The binder, a nanobody, covered a patch of β-strands and neighbouring loop and helix residues on the gamma-butyrobetaine hydroxylase-like N-terminal domain-containing protein. This surface offered exposed backbone for hydrogen bonding and a hydrophobic patch bordered by charged side chains.

Target sequence: MSQNFGSQHCPEEIKVKKAERRLDIRFEDGAEFQIPAELLRVESPSAEVQGHGPGEKTLVAGRSHVGIIAVEPVGNYAVKIVFDDLHDSGIYTWDCLYWLGASQDQIWREYEAALAAAGLSRHPNATSTQAAAPKQSGCGCGSGGKGGCG

Starting nanobody: QVQLVESGGGLVQPGGSLRLSCAASGFSIEEYMMNWVRQPPGKGLEWVSGIAGSINIVTYADSVEGRFTIIRDNDKKMVYLQMTSLKTEDTAVYYCAKDRRPNRLPVDGGGNFDSEGQGTQVTVSS

Modelled complex:
């Protein structure tokens, strides 16, 4: 029932999988993705993670066990996700979610390489959980239109 | 006046299917998280499933994941629970419940419900 008002990709259903710590999303074009909460958290389209300008992204570590507490619709164009580490400032547009789903293998490889280069781990560890992110190319959740679906 | 009226319960054998209906009036169901909760015999309320948003953002209790589907029809002001592969443990009175908060989907069903119907009995027995 969603209409494509400015979003290039419109979801039909978002299923929040608490035990698996992920979102399962089906889009109107037939695409289906399973996006881990960890990936959503470390790529959060928030100022905390992305910063306020180019090159300010934070490399977020230690989140391999992060879960989702709540999901809130934002208008008809996005969701806000509340994580169990209390991060709640990311607004995930439908196009952002599609990009995360469609590109997650590449995003994940780059993320793991960045962690290795910084001497950090995906796993919770008391010594360090953040570093400045390496520069990365490309469009992320911070680009694209803000049109709604539905 | 908010009203929720459940129907569609009945007696069914294990492995069977039922579809519960909840007719809502007095509010815009698309603006609130809508839920199914159940009360098994001699036990307290147990959250089953929730749905929120203008698109379908859904969650399920682990015990029903893969077997139950929550559906909302905003035009008809209806919420449904399609149940399949029913087990004796699913025996309960099922209630449709409106969350007090607009459109927040707590993953564990931890919302505060401000309205619920009279319930519909589901009995699964061999």
């Amino acid at each position: 029932m969603s209409q494509n008002f400015g979003s290039q990709h419109c979801p039909e259903e978002i299923k929040v999988k608490k035990a698996e710590r992920r979102l399962d999303i089906r889009f109107e074009d037939g695409a289906e993705f399973q996006i881990p909460a960890e990936l959503l958290r470390v790529e959060s389209p928030s100022a905390e993670v992305q910063g306020h300008g180019p090159g300010e992204k934070t490399l977020v570590a230690g989140r391999s066990h992060v879960g989702i507490i709540a999901v809130e619709p934002v208008g008809n164009y996005a969701v806000k996700i509340v994580f169990d580490d209390l991060h709640d400032s990311g607004i995930y547009t439908w196009d952002c979610l599609y990009w995360l789903g469609a590109s997650q293998d590449q995003i994940w490889r780059e993320y793991e390489a960045a962690l290795a280069a910084a001497g950090l781990s995906r796993h919770p560890n008391a010594t360090s959980t953040q570093a400045a992110a390496p520069k990365q190319s490309g469009c992320g959740c911070g680009s694209g239109g803000k049109g709604g679906c539905g | 006046q908010v009203q929720l009226v459940e129907s569609g319960g009945g007696l069914v054998q294990p492995g069977g299917s039922l579809r519960l209906s909840c007719a809502a009036s007095g509010f815009s169901i698309e603006e609130y998280m809508m839920n199914w909760v159940r009360q098994p015999p001699g036990k307290g309320l147990e959250w089953v499933s929730g749905i929120a948003g203008s698109i379908n953002i859904v969650t399920y209790a682990d015990s029903v994941e893969g077997r139950f589907t929550i559906i909302r029809d905003n035009d008809k002001k209806m919420v449904y629970l399609q149940m399949t592969s029913l087990k004796t443990e699913d025996t309960a009175v099922y209630y449709c419940a409106k969350d007090r908060r607009p459109n927040r989907l707590p993953v564990d069903g931890g919302g505060n419900f401000d309205s619920e119907g009279q319930g519909t009995q589901v009995t699964v027995s061999s």

All structures and effects here came from computer predictions of the interface, and none was confirmed by experiment.

At the start, binder Asn56 and Val58 paired with the backbone of target Ile14 and Val16, while binder Leu105 and Val107 did the same with target Val71 and Ile69. Binder Ile55 and Ile57 lay against the hydrophobic patch. Salt bridges joined binder Glu65 to target Lys15 and Lys17, and binder Arg104 to target Glu72. Each candidate was made from and compared with the best design so far, called the baseline.

The first candidate, Val58Asn/Val107Leu, was predicted to bind worse. Asn58 traded packing against target Glu13 for a hydrogen bond, and Leu107 kept valine's contacts while adding a hydrogen bond to target Lys18. Binder Glu65 lost its salt bridge to target Lys15, which may have outweighed the new bonds.

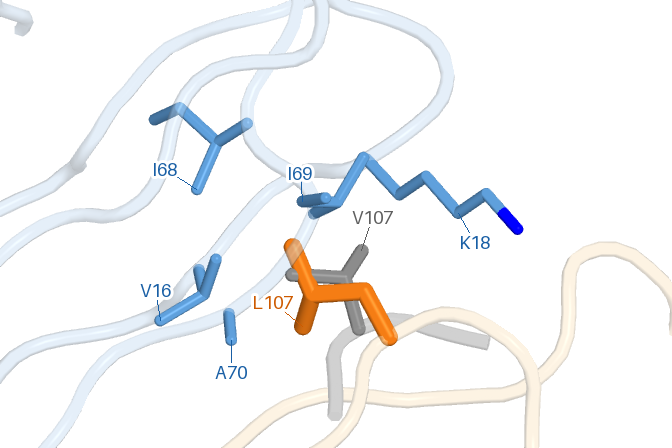
Val107Leu is shown near target Val16, Lys18 and Ile69, with the old side chain gray, the new one orange and target residues blue. Here and below, any dashes link polar atoms that lie close in one sampled model; the discussion ignores those that don't recur across predictions.

With Gly53Glu/Asn56Arg, predicted affinity was far lower. Arg56 formed a salt bridge with target Glu13, while Glu53, like glycine, only grazed target Pro73. However, binder Ile55 came away from target Ile14, binder Ile57 from target Pro73, and binder Val107 lost its backbone bond. The new charge pair apparently could not offset this loosening.

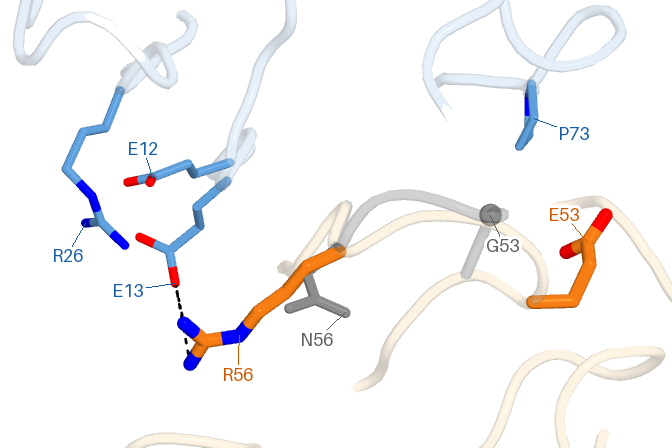
Asn56Arg and Gly53Glu appear with target Glu12, Glu13, Arg26 and Pro73.

Asn56Pro left predicted affinity about the same, and the baseline stayed. Position 56 stopped packing against target Glu13, and binder Ile55 against target Ile14, but the backbone bond from 56 to target Ile14 survived. Proline has no amide hydrogen, so this bond presumably used its carbonyl.

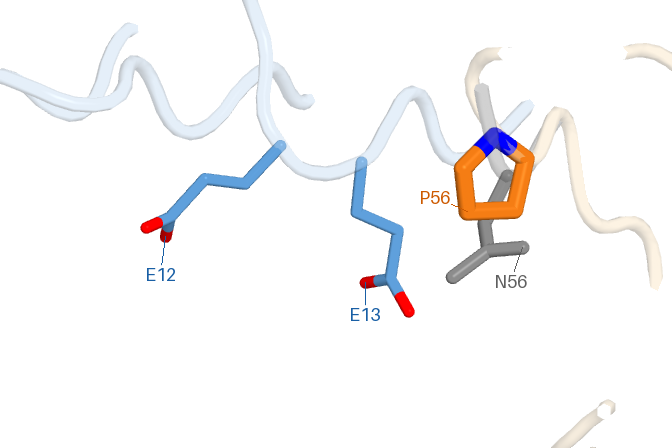
Asn56Pro is drawn beside target Glu12 and Glu13.

Ile57Phe was predicted to bind far worse. Isoleucine had nestled among target Ile14, Val71 and Pro73, whereas with phenylalanine the binder could not be placed reliably. The ring was probably too large for that space, although no dependable contacts were available to confirm this.

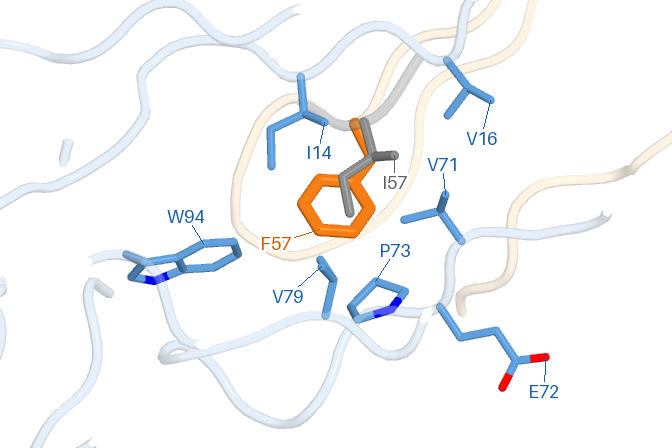
Ile57Phe is shown among target Ile14, Val71, Pro73 and Trp94.

Arg104Tyr/Leu105Arg/Pro106Trp lowered predicted affinity. Tyr104 made no lasting contact where arginine had paired with target Glu72. Arg105 reached target Asp88 for a salt bridge but lacked leucine's backbone bond to target Val71, and Trp106 stayed as peripheral as proline. The loop seemed to have given up more than it gained.

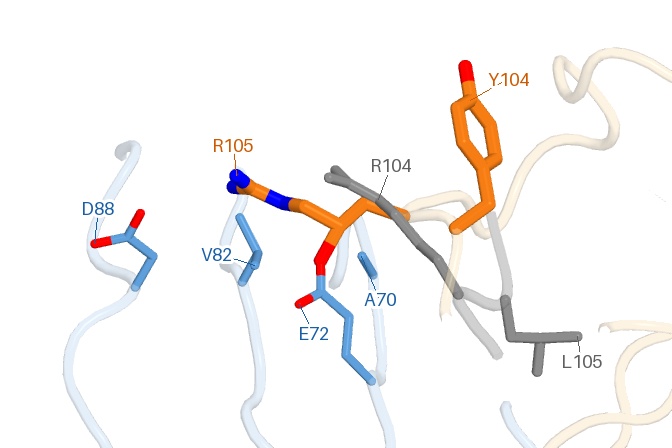
Leu105Arg and Arg104Tyr appear with target Glu72 and Asp88, with the old binder laid onto the new pose.

The candidate Asn56Val/Arg104Thr was predicted to bind worse. Val56 kept the backbone bond but no longer rested against target Glu13. The short, neutral Thr104 lost the salt bridge to target Glu72, and binder Val107 lost its backbone bond and some packing, suggesting that Arg104 helped seat the loop.

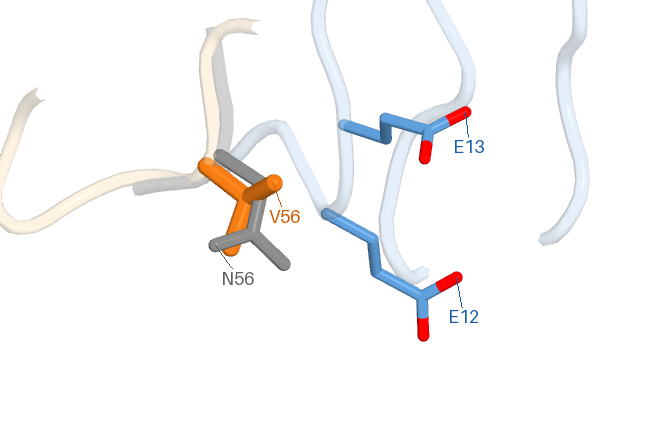
Asn56Val is drawn next to target Glu12 and Glu13.

For Val58Tyr, predicted affinity was lower. Tyrosine kept valine's contacts, added a hydrogen bond to target Glu13 and also packed against target Ile14. The contacts therefore did not explain the decline.

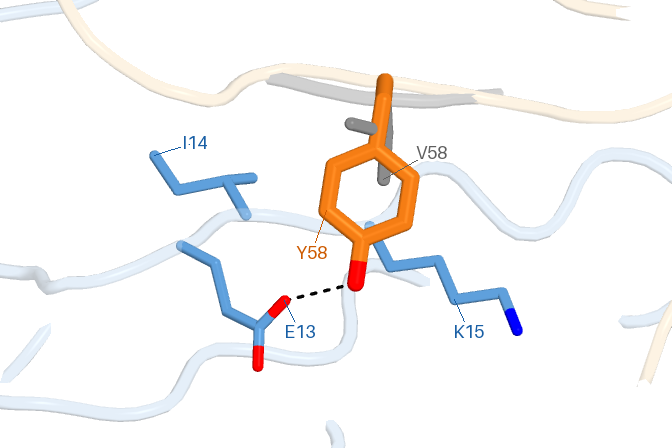
Val58Tyr is shown with target Glu13, Ile14 and Lys15.

Gly53Tyr/Leu105Trp/Pro106Trp gave lower predicted affinity. Glancing contacts became packing, for Tyr53 against target Pro73 and for Trp106 against target Ile69 and Ala70, while Trp105 kept the backbone bond. Yet binder Ile55 and Ile57 lost their hold on target Ile14 and Pro73, respectively, so the added bulk may have displaced more useful packing.

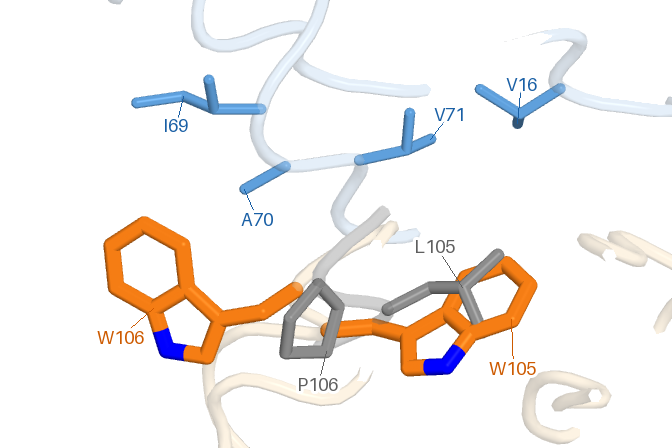
Leu105Trp and Pro106Trp appear near target Val16, Ile69, Ala70 and Val71.

Asn56Arg/Val58Met was predicted to bind far worse. The backbone bonds held, but Arg56 lost contact with target Glu13, forming no salt bridge this time, and Met58 lost packing against target Lys15. Long, flexible side chains may suit this stretch poorly, though neither edit was tried alone.

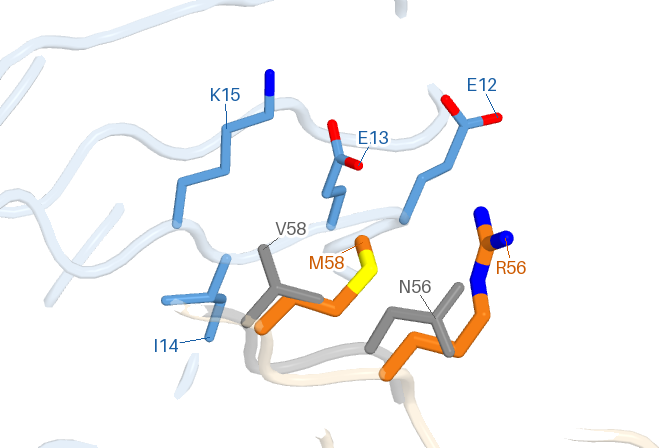
Val58Met and Asn56Arg are drawn along target Glu12 to Lys15.

Pro106Tyr raised predicted affinity and became the baseline. Proline had only brushed target Ile69 and Ala70, whereas tyrosine packed against Ala70. A flat ring can cover such a small side chain, which plausibly explained the gain, even though binder Arg104 now sat near the like charge of target Lys80.

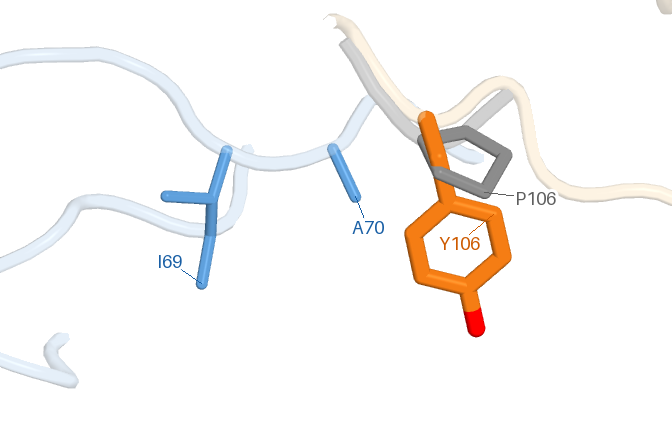
Pro106Tyr is shown beside target Ile69 and Ala70.

Leu105Ile/Tyr106Pro was predicted to bind worse than this baseline. Ile105 kept the backbone bond and shifted its packing from target Val16 to target Val71 and Pro73. Restoring proline gave up the packing on target Ala70, a likely cause of the decline, and the isoleucine's own effect remained unclear.

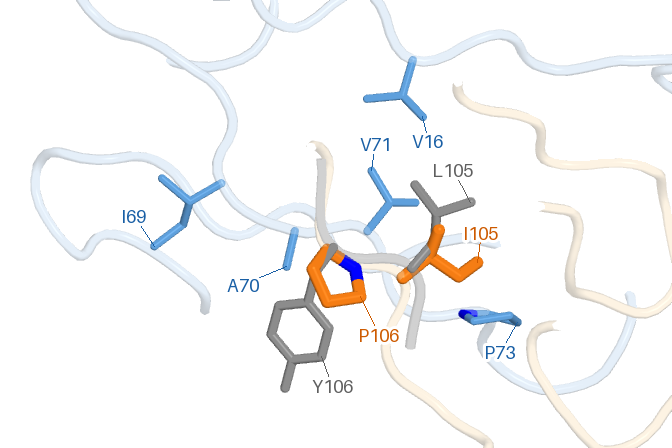
Leu105Ile and Tyr106Pro appear with target Val16, Ala70, Val71 and Pro73.

With Ala52Leu/Asn112Glu, predicted affinity was higher, and both edits joined Tyr106 in the baseline. Leu52 reached target Pro73, which alanine had not, while position 112 made no consistent contact before or after. Binder Asn103 switched from packing against that proline to hydrogen bonding with its backbone, although binder Leu105 and Tyr106 lost their packing on target Val16 and Ala70. Better coverage of the proline was a plausible explanation, but the edits were not separated.

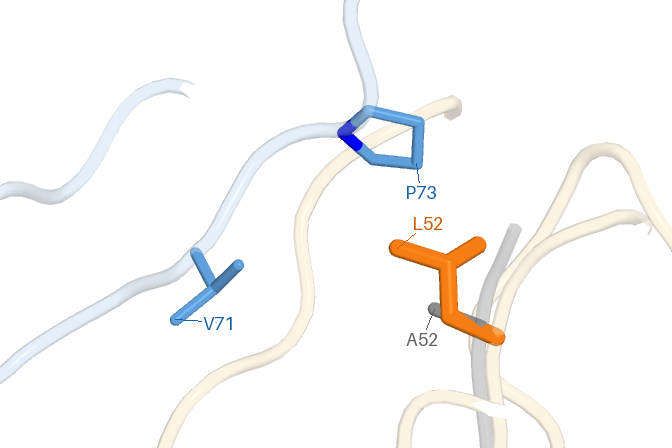
Ala52Leu is drawn near target Val71 and Pro73.

Leu52Ile/Ile55Phe/Thr59Gln had lower predicted affinity. Ile52 still met target Pro73, while Phe55 kept target Trp94 but exchanged target Pro11 for Ile14 and Val79. Gln59 replaced threonine's hydrogen bond to the backbone of target Val16 with packing, and binder Val107 lost contact with that valine. Any of these shifts could have contributed.

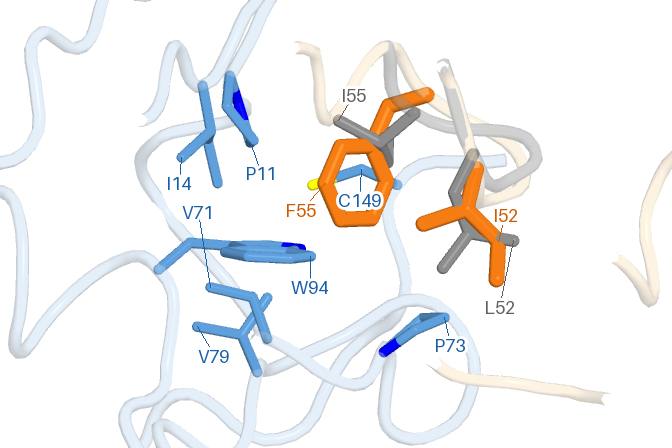
Ile55Phe and Leu52Ile are shown among target Pro11, Ile14, Pro73, Val79 and Trp94.

Ser54Lys/Ile55Val/Asn56Pro was predicted to bind better, and all three edits were carried forward. Val55 retained target Pro11 and Trp94 and added target Ile14. Pro56 kept the backbone bond and packed against target Glu12, while Lys54 just reached target Asn76, where serine had made no stable contact. A compact, stiffer turn may have fitted more closely. Asn56Pro alone had been neutral in the starting design, so its share was uncertain.

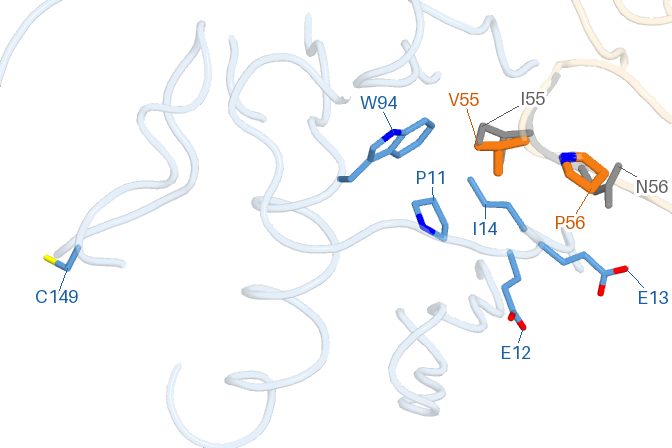
Ile55Val and Asn56Pro appear with target Pro11, Glu12, Ile14 and Trp94.

After Glu31Lys, predicted affinity was essentially unchanged, and the edit was not kept. Neither side chain held a contact with the target, consistent with a charge reversal outside the interface.

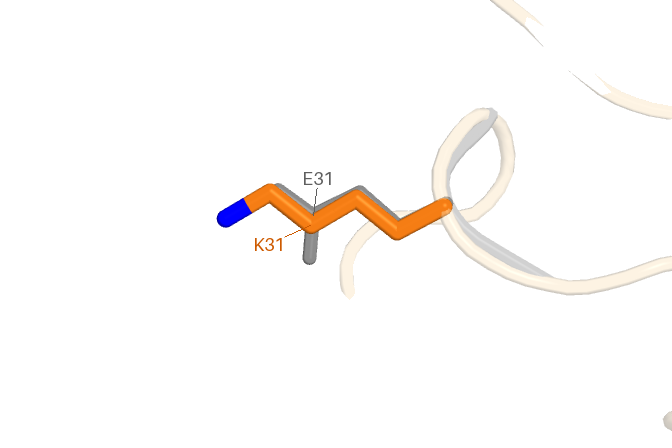
Glu31Lys is shown with no target residue close enough to draw.

The best design carried Ala52Leu/Ser54Lys/Ile55Val/Asn56Pro/Pro106Tyr/Asn112Glu. It was predicted to bind far better than the start, with a confidently modelled interface.

Final nanobody: QVQLVESGGGLVQPGGSLRLSCAASGFSIEEYMMNWVRQPPGKGLEWVSGILGKVPIVTYADSVEGRFTIIRDNDKKMVYLQMTSLKTEDTAVYYCAKDRRPNRLYVDGGGEFDSEGQGTQVTVSS

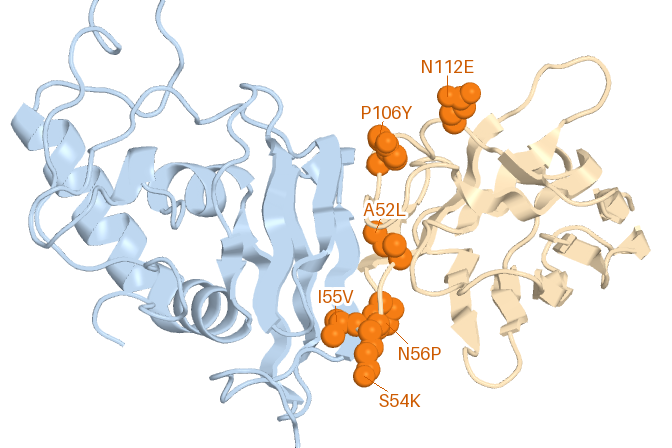
The whole final complex shows the target in pale blue, the binder in pale orange and the side chains that differ from the start as orange spheres.

The predictions favored a binder that kept backbone pairing with two target strands, from binder positions 56 and 58 to target Ile14 and Val16, and from 105 and 107 to target Val71 and Ile69. Moderately sized aliphatic side chains suited the packing positions: binder Leu52, Val55, Ile57, Val58 and Val107. Proline fitted at 56, and tyrosine helped at 106, although its packing did not persist.

Around this core, the favored design had hydrogen bonds from binder Thr59 and Asn103 to the target backbone. Its charges complemented the rim, with binder Glu65 facing target Lys15 and Lys17, binder Arg101 and Arg104 facing target Glu72, and binder Asp108 facing target Lys18.

The predictions disfavored aromatic rings at binder 58 and especially 57. Combinations that put arginine at 56, enlarged Gly53 or removed Arg104 also fared poorly. A new salt bridge or extra bulk tended not to pay when it came with the loss of existing backbone bonds or core packing.